Q: The target is a type II toxin-antitoxin system RelE/ParE family toxin from Comamonadaceae.

Target sequence: MTGPRKVVILQSAKSDYRRIKNDVTQKFGAETWLEINQEWKVKLNKLAVNPELGSNISELDGTGWTGFKRYQHKNAYVVYLSTDALLTVYMFIPSMRDFRRHLMDRLLAA

Starting antibody Fv, numbered sequentially along each chain: VH: EVQLVESGGGLVQPGGSLRLSCAASGFDPDEPNIHWVRQAPGKGLEWVASIWDFIGFTYYADSVKGRFTISADTSKNTAYLQMNSLRAEDTAVYYCARNRGPGLFFLAYWGQGTLVTVSS VL: DIQMTQSPSSLSASVGDRVTITCRASQSISGSLAWYQQKPGKAPKLLIYSASNLQSGVPSRFSGSRSGTDFTLTISSLQPEDFATYYCQQTFRYPYTFGQGTKVEIK

Predicted starting complex, target first:
Amino acid sequence: MTGPRKVVILQSAKSDYRRIKNDVTQKFGAETWLEINQEWKVKLNKLAVNPELGSNISELDGTGWTGFKRYQHKNAYVVYLSTDALLTVYMFIPSMRDFRRHLMDRLLAA
Amino acid sequence: EVQLVESGGGLVQPGGSLRLSCAASGFDPDEPNIHWVRQAPGKGLEWVASIWDFIGFTYYADSVKGRFTISADTSKNTAYLQMNSLRAEDTAVYYCARNRGPGLFFLAYWGQGTLVTVSS
Amino acid sequence: DIQMTQSPSSLSASVGDRVTITCRASQSISGSLAWYQQKPGKAPKLLIYSASNLQSGVPSRFSGSRSGTDFTLTISSLQPEDFATYYCQQTFRYPYTFGQGTKVEIK
């Protein structure tokens, strides 16, 4: 049995996470954020062991952007891609937002 | 210039505790990518613990899991290794190290090491 | 856990010799392998990363190669400063295990 993949968080995903942190902290306080941050650590580690826990993203069907998965926890989706060595986090999308629009704005804009 | 400086080693009795520090400079303070590697006298290298990436994931060798805790204070650019329930086999030089770059676990930067001796 | 088996455990060589050290992974690790040099009383120094890439400041006489799960560190012409202990480390999956080391001694 092998351990978890390395988790790599892209700069755009770090920016997403900081926005979520700031929003949660302002609305619910720092203690609530610490709890949510710990929960995300647990969930991302589970994905690093088993990336198949996430769901396929039907919005990407036929686009050539293959292998991406999403996983929802609390108020956000994480969008990621895995290899045997890495779990790469591309974005966090607030789950109260139009997922399709935000995803397409981020991945397909050129 | 990249620099890593360990401190906090010393002599401690079995069952005791020590806290090691790793002061780092020349790195992005938002990424607590610090790793502890130890070397018992006359022996090889053993990876001990890592605090990894932006969110601060922590990983431990089975030999220290539950007894050691790695943490970071990014405002001080310092990582810590809290060592509890120390055993004779924890006697080693403890190095802190840092990866070559984001997403790359290849230990390009090393401190000079700090000696921990666990003895009656 | 992924076991890393180094061979030989030690070797004796003369200045100018070609030296070869091998490291075998117990399973596929792709190319996620590093080589380190350590001199007595000093911290390890990264020589090779990603199996074959030379770290900045390391002399070109050092090279790394991979064949499946077998990895090789080569020193093409041994110099006096190369007498040291060498370690491989896999960085594919936690725990990031080291080989047991190879001591290179003056003949």
């Amino acid at each position: 049995m092998t351990g978890p993949r390395k988790v790599v968080i892209l700069q755009s995903a770090k920016s997403d996470y900081r926005r979520i942190k700031n929003d949660v902290t302002q609305k619910f306080g720092a203690e609530t954020w610490l709890e949510i941050n710990q929960e995300w650590k647990v969930k991302l580690n589970k994905l690093a062991v088993n990336p198949e826990l996430g769901s396929n993203i039907s919005e990407l069907d036929g686009t050539g952007w293959t292998g991406f998965k999403r996983y929802q926890h609390k108020n956000a989706y994480v969008v990621y891609l895995s290899t045997d060595a890495l779990l790469t986090v591309y974005m966090f999308i607030p789950s109260m937002r139009d997922f399709r629009r935000h995803l397409m704005d981020r991945l397909l804009a050129a | 210039e990249v620099q890593l400086v360990e401190s906090g080693g010393g002599l401690v009795q079995p069952g005791g505790s020590l806290r090691l520090s790793c002061a780092a400079s020349g790195f992005d303070p938002d990424e607590p990518n610090i790793h502890w590697v130890r070397q018992a006298p006359g022996k090889g290298l053993e990876w001990v613990a890592s605090i990894w990436d932006f969110i601060g994931f922590t990983y431990y060798a089975d030999s220290v899991k539950g007894r050691f805790t790695i943490s970071a204070d990014t405002s001080k650019n310092t990582a810590y290794l809290q060592m509890n329930s120390l055993r004779a086999e924890d006697t080693a030089v403890y190095y802190c190290a840092r990866n070559r770059g984001p997403g790359l676990f290849f230990l390009a930067y090393w401190g000079q090491g700090t000696l921990v001796t666990v003895s009656s | 856990d992924i076991q890393m088996t180094q061979s030989p455990s030690s070797l004796s060589a003369s200045v100018g010799d070609r030296v070869t050290i091998t490291c075998r992974a117990s399973q596929s690790i792709s190319g996620s392998l590093a080589w380190y040099q350590q001199k007595p009383g000093k911290a390890p120094k990264l020589l090779i990363y990603s199996a074959s890439n030379l770290q900045s400041g390391v002399p070109s006489r050092f090279s790394g190669s991979r064949s499946g799960t077998d990895f090789t560190l080569t020193i093409s012409s041994l110099q006096p400063e190369d007498f040291a202990t060498y370690y491989c480390q896999q960085t594919f999956r936690y725990p990031y295990t080291f080989g047991q080391g190879t001591k290179v001694e003056i003949k």

A: Every structure and binding effect discussed here is a computed prediction, not a measurement.

Q: What happens with heavy R100G and light S32D/T91Y?

A: This mutant is predicted to be beneficial and becomes the reference. In CDR-L1, light Ser32 has no steady contact, whereas Asp32 forms a salt bridge with target Lys6. Light Tyr91 keeps threonine's backbone hydrogen bond to that lysine, and heavy position 100 stays off the target. Heavy Phe105 also gains packing on target Lys6 and Val8. The new charge pair plausibly helps, though no replacement is isolated.

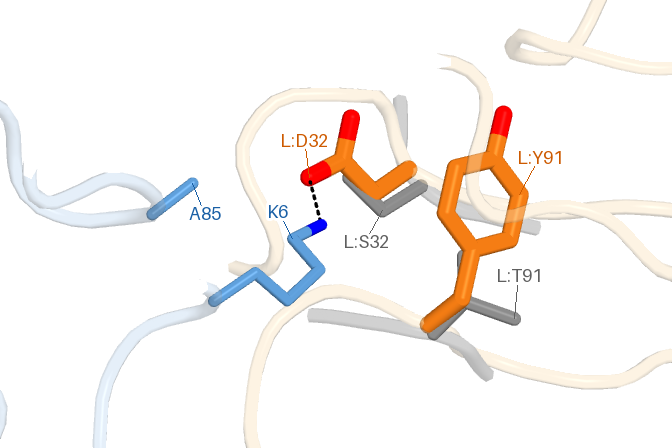
Light S32D/T91Y with target Lys6 and Ala85; old side chains are gray, new ones orange and target residues blue. Throughout, dashed lines are the polar contacts of just the one model drawn; some don't hold up in repeat predictions, and the text doesn't count them.

Q: Building on that, what about heavy F57L with light N53S?

A: It comes out ahead in the prediction and is the new reference. In CDR-H2, heavy Phe57 packs against target Val7, Lys41, Leu44 and Asn45, while leucine keeps only Val7 and Lys41. Light position 53 makes no steady contact either way. Leucine may fit more comfortably, but the contacts alone do not explain the gain.

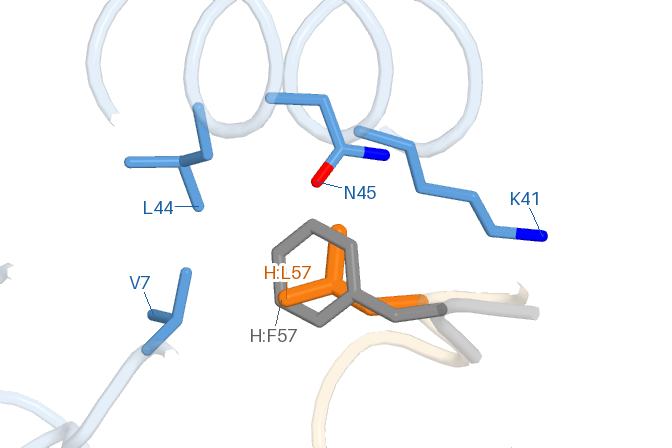
Heavy F57L with target Val7, Lys41, Leu44 and Asn45.

Q: And heavy F54Y with light F92W/R93V?

A: The predicted effect is strongly negative, with no reliable pose to inspect. In the reference, heavy Phe54 lies against target Ile9, Lys14, Tyr17 and Arg18. In CDR-L3, light Phe92 covers target Asp84 and Ala85, and light Arg93 hydrogen-bonds to the backbone of target Gly3 and Asp84. Valine's side chain cannot make those bonds, and the larger aromatics may crowd their sites.

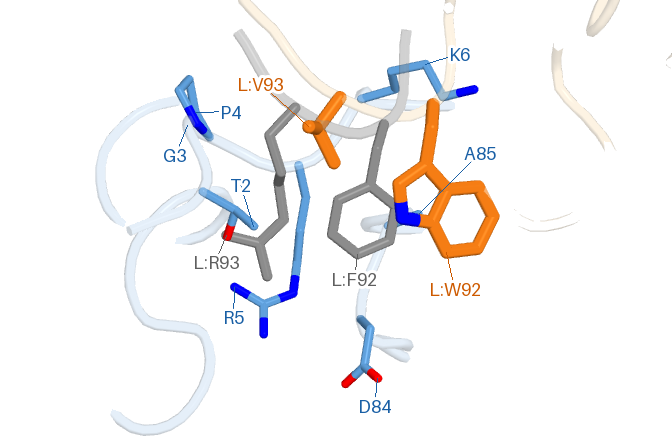
Light F92W/R93V with target Gly3, Arg5, Asp84 and Ala85.

Q: How does heavy W52I with light G31S fare?

A: It is expected to be a stronger binder, so both replacements carry forward. Heavy Trp52 only grazes target Val7 in the reference, and isoleucine has no steady contact. Neither does light position 31, before or after. Heavy Phe105 even loses packing on target Leu86, so the contacts leave this gain unexplained.

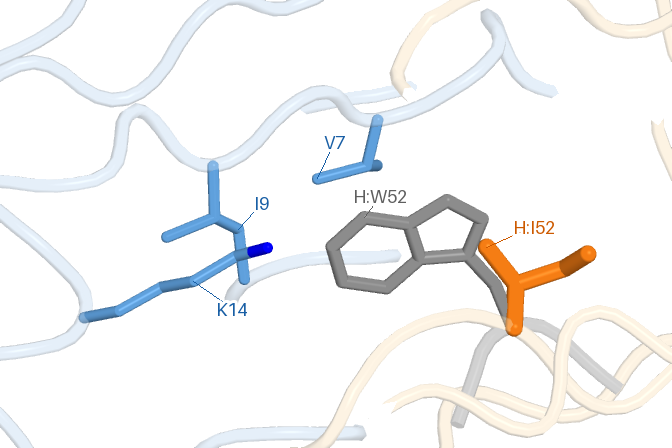
Heavy W52I with target Val7, Ile9 and Lys14.

Q: What does heavy D53V/F106Y do?

A: It is predicted to be neutral, and the reference stays. Valine gives up heavy Asp53's packing on target Ile9 and its salt bridge to target Lys14, while heavy position 106 remains out of contact. Heavy Glu31 also pairs with Lys14, which may make the aspartate dispensable.

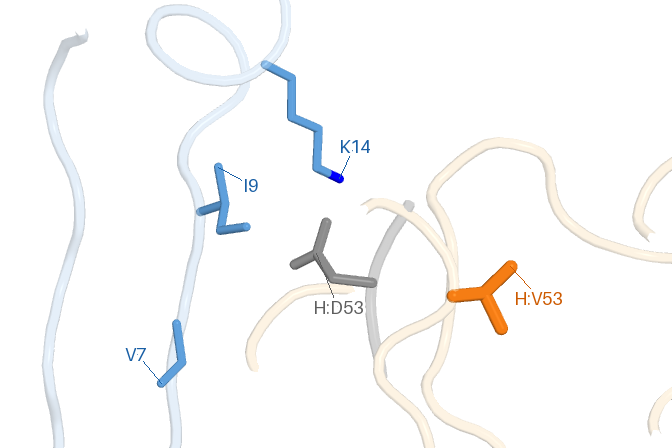
Heavy D53V with target Val7, Ile9 and Lys14.

Q: What about heavy D28N with light Y96W?

A: The prediction is essentially level, so neither is kept. Light Tyr96 just brushes target Lys6, and the larger tryptophan packs against it without evident benefit. Heavy position 28 has no steady contact in either form.

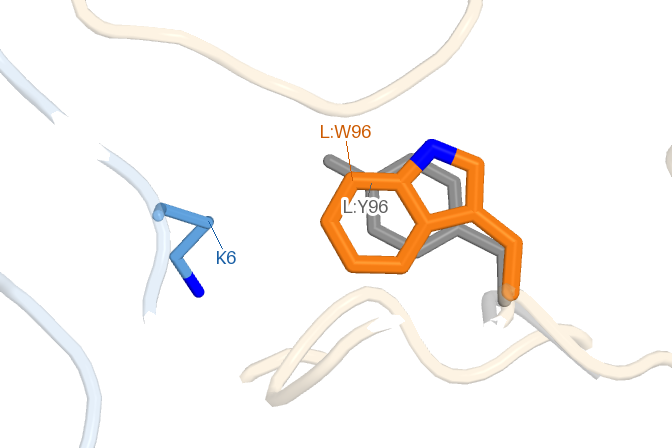
Light Y96W with target Lys6.

Q: Suppose heavy D53V is paired with heavy E31D?

A: The predicted effect is negligible. In CDR-H1, heavy Asp31 preserves glutamate's salt bridge to target Lys14, while heavy Val53 again loses the aspartate's contacts. Heavy Asp30 picks up a bridge to target Arg18. One acidic partner for Lys14 appears sufficient.

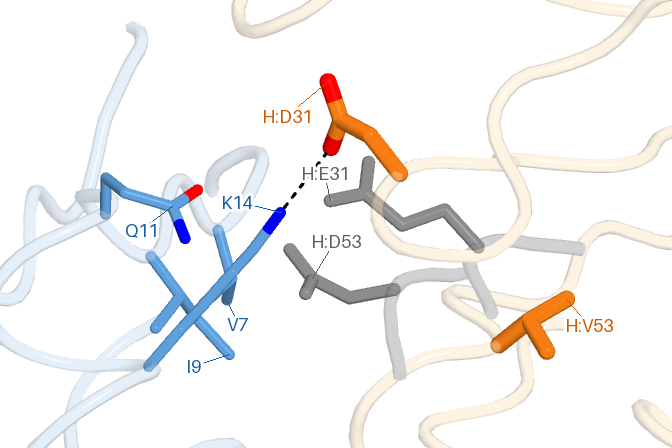
Heavy E31D/D53V with target Ile9, Gln11 and Lys14.

Q: And heavy E31D with light Y96W?

A: This too is predicted to be neutral. The shorter acid still reaches target Lys14, the tryptophan rests on target Lys6, and heavy Asp30 again pairs with target Arg18. The added contacts bring no clear advantage, and the reference is unchanged.

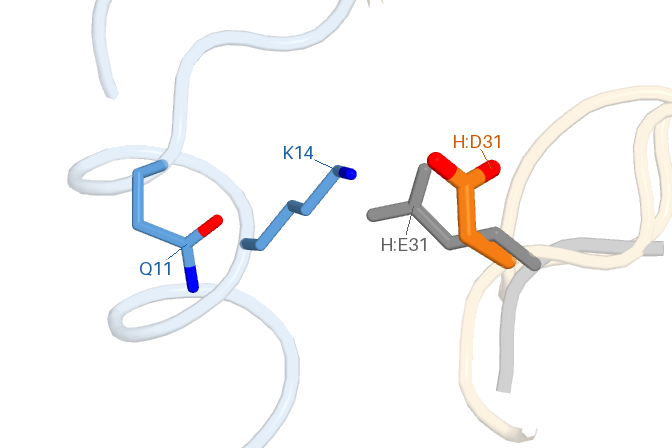
Heavy E31D with target Gln11 and Lys14.

Q: What comes of heavy E31W with light Y91Q?

A: It comes out behind in the prediction. Tryptophan removes heavy Glu31's salt bridge to target Lys14 and finds no steady contact of its own. Light Gln91 retains the backbone bond to target Lys6, but light Tyr94 stops packing there, and heavy Gly56 loses its backbone bond to target Lys41. Either replacement could be responsible.

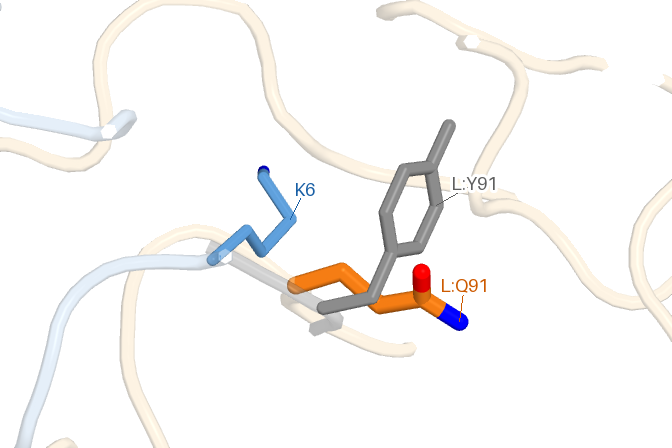
Light Y91Q with target Lys6.

Q: What if heavy L57F and light Y91T restore the starting residues?

A: The mutant is expected to be a much weaker binder. Heavy Phe57 regains target Leu44 and Asn45, and light Thr91 keeps the backbone bond to target Lys6. However, light Tyr94 loses its backbone bond to target Pro4 and its packing on Lys6. This suggests that leucine, tyrosine or both help seat the antibody.

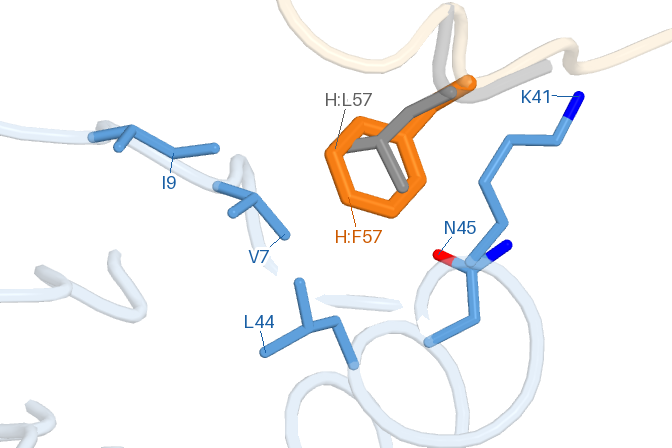
Heavy L57F with target Val7, Lys41, Leu44 and Asn45.

Q: How about light D32Q/Y94E?

A: It is predicted to be strongly deleterious, and the pose shifts. Light Gln32 reduces the salt bridge with target Lys6 to a hydrogen bond. Light Tyr94 makes backbone bonds to target Gly3 and Pro4 and packs on Pro4 and Lys6; glutamate retains only the Pro4 packing. Both changes plausibly loosen the hold on the target's N-terminal segment.

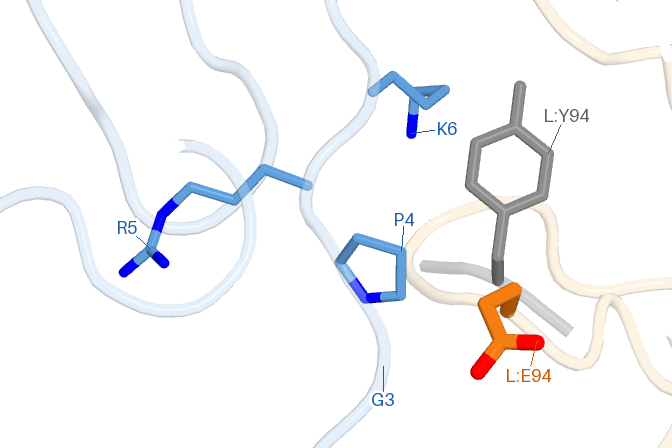
Light Y94E with target Gly3, Pro4, Arg5 and Lys6.

Q: What is the result of heavy I55F with light F92V?

A: It falls far behind in the prediction. Heavy Phe55 keeps isoleucine's packing on target Ile9, Tyr17 and Lys41 and reaches target Leu44 and Phe92. Its backbone bond moves from target Asn37 to Lys41, while heavy Gly56 loses its own bond to Lys41. Light Val92 retains target Ala85 but loses Asp84 and the backbone bond to Lys6. Extra bulk may displace CDR-H2, or the smaller light residue may cover too little.

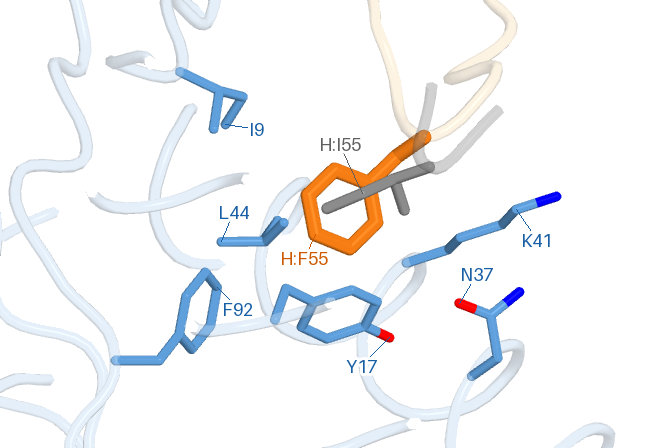
Heavy I55F with target Ile9, Tyr17, Asn37, Lys41, Leu44 and Phe92.

Q: And heavy L57S with light D32W?

A: The predicted effect is severely negative, and the complex cannot be placed with confidence. Serine lacks heavy Leu57's hydrophobic surface for target Val7 and Lys41, and tryptophan lacks light Asp32's charge for target Lys6. Either loss could matter.

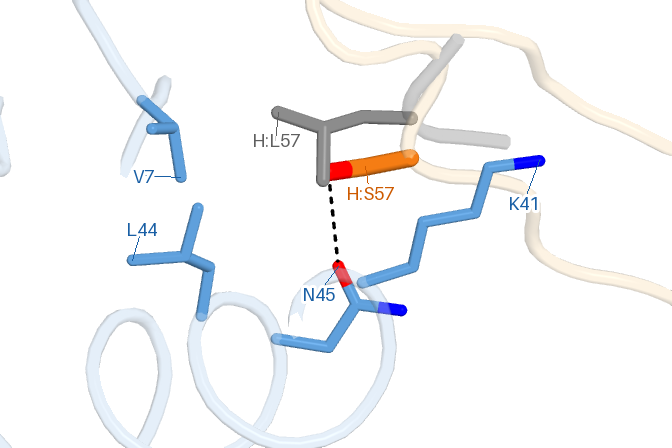
Heavy L57S with target Val7, Lys41, Leu44 and Asn45.

Q: What does heavy F54P/L57V give?

A: A weaker binder is expected. Heavy Pro54 still touches target Lys14 but abandons Tyr17 and Arg18 on the same helix. Heavy Val57 trades target Val7 and Lys41 for Leu44. Nearby, heavy Gly56 lets go of target Lys41 and heavy Tyr59 of target Asn45, suggesting that the smaller side chains, or proline's rigidity, reseat the loop.

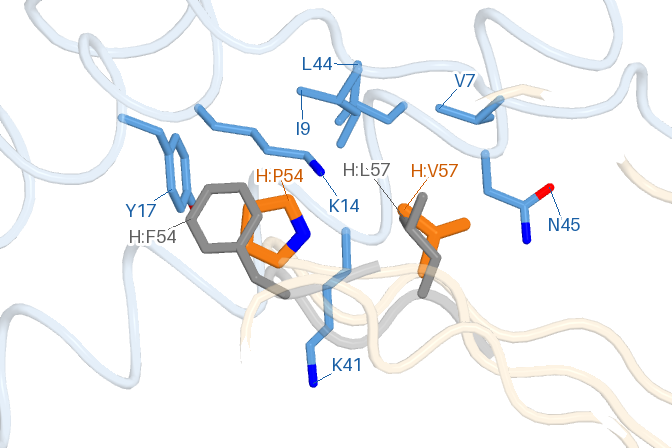
Heavy F54P/L57V with target Val7, Lys14, Tyr17, Lys41 and Leu44.

Q: What about heavy D30E with light R93E?

A: The pair is predicted to be highly deleterious. Heavy Glu30 turns a glancing contact with target Arg18 into a salt bridge. Light Glu93 removes a positive charge near target Arg5, but loses arginine's packing on target Thr2 and Arg5 and its bonds to the Gly3 and Asp84 backbone. Arginine's reach and hydrogen-bond donors seem to outweigh the charge repulsion.

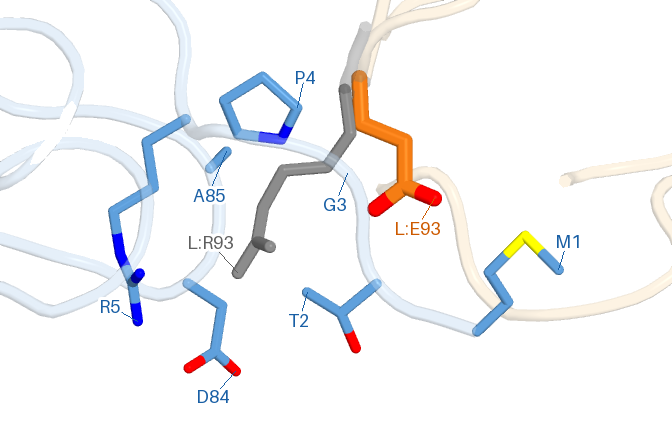
Light R93E with target Thr2, Gly3, Arg5 and Asp84.

Q: And heavy L57I with light F92S/Y94K?

A: It comes out far behind in the prediction, without a trustworthy pose. Isoleucine changes the branching of heavy Leu57, which rests on target Val7 and Lys41. The light replacements remove the rings covering target Asp84, Ala85, Pro4 and Lys6, and add a positive charge near a basic stretch. Those seem the likelier causes, though they are not tested separately.

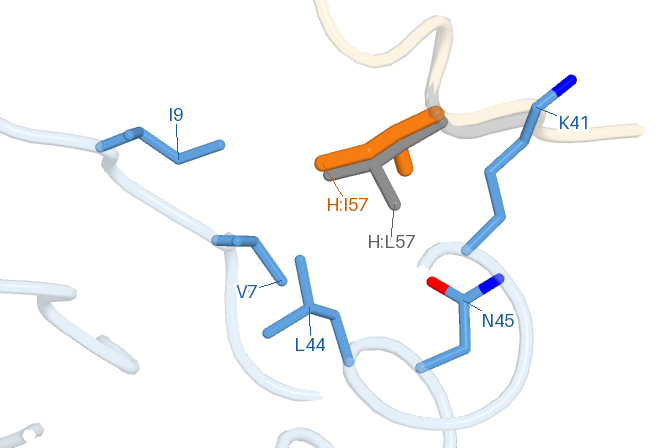
Heavy L57I with target Val7, Ile9, Lys41 and Leu44.

Q: Which design is best overall?

A: The fourth mutant, carrying heavy W52I/F57L/R100G and light G31S/S32D/N53S/T91Y. It is expected to be a much stronger binder than the start, and its modelled interface is confident.

Its sequence: VH: EVQLVESGGGLVQPGGSLRLSCAASGFDPDEPNIHWVRQAPGKGLEWVASIIDFIGLTYYADSVKGRFTISADTSKNTAYLQMNSLRAEDTAVYYCARNGGPGLFFLAYWGQGTLVTVSS VL: DIQMTQSPSSLSASVGDRVTITCRASQSISSDLAWYQQKPGKAPKLLIYSASSLQSGVPSRFSGSRSGTDFTLTISSLQPEDFATYYCQQYFRYPYTFGQGTKVEIK

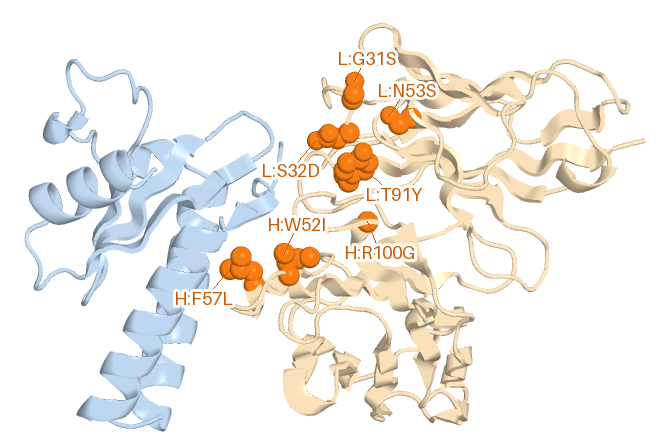
The final complex, with the target pale blue, the binder pale orange and side chains that differ from the start as orange spheres.

Q: What does this target want from a binder?

A: The predictions favor a light chain that grips the target's N-terminal segment: Asp32 pairing with target Lys6, aromatics at light positions 91, 92 and 94, whose backbones supply hydrogen bonds, and Arg93 reaching the target backbone.

On the heavy chain, they favor Phe54, Ile55 and Leu57 against the target's strand and helices around Ile9, Tyr17 and Lys41, supported by Gly56 and Tyr59, with Phe105 on target Lys6 and Val8. An acid at heavy position 31 suits target Lys14, while heavy position 53 tolerates valine.

They disfavor mutants that strip the CDR-L3 aromatics or arginine, remove the acid at light position 32, or resize the hydrophobic residues at heavy positions 54, 55 and 57. Because replacements come in groups, these individual preferences remain inferences.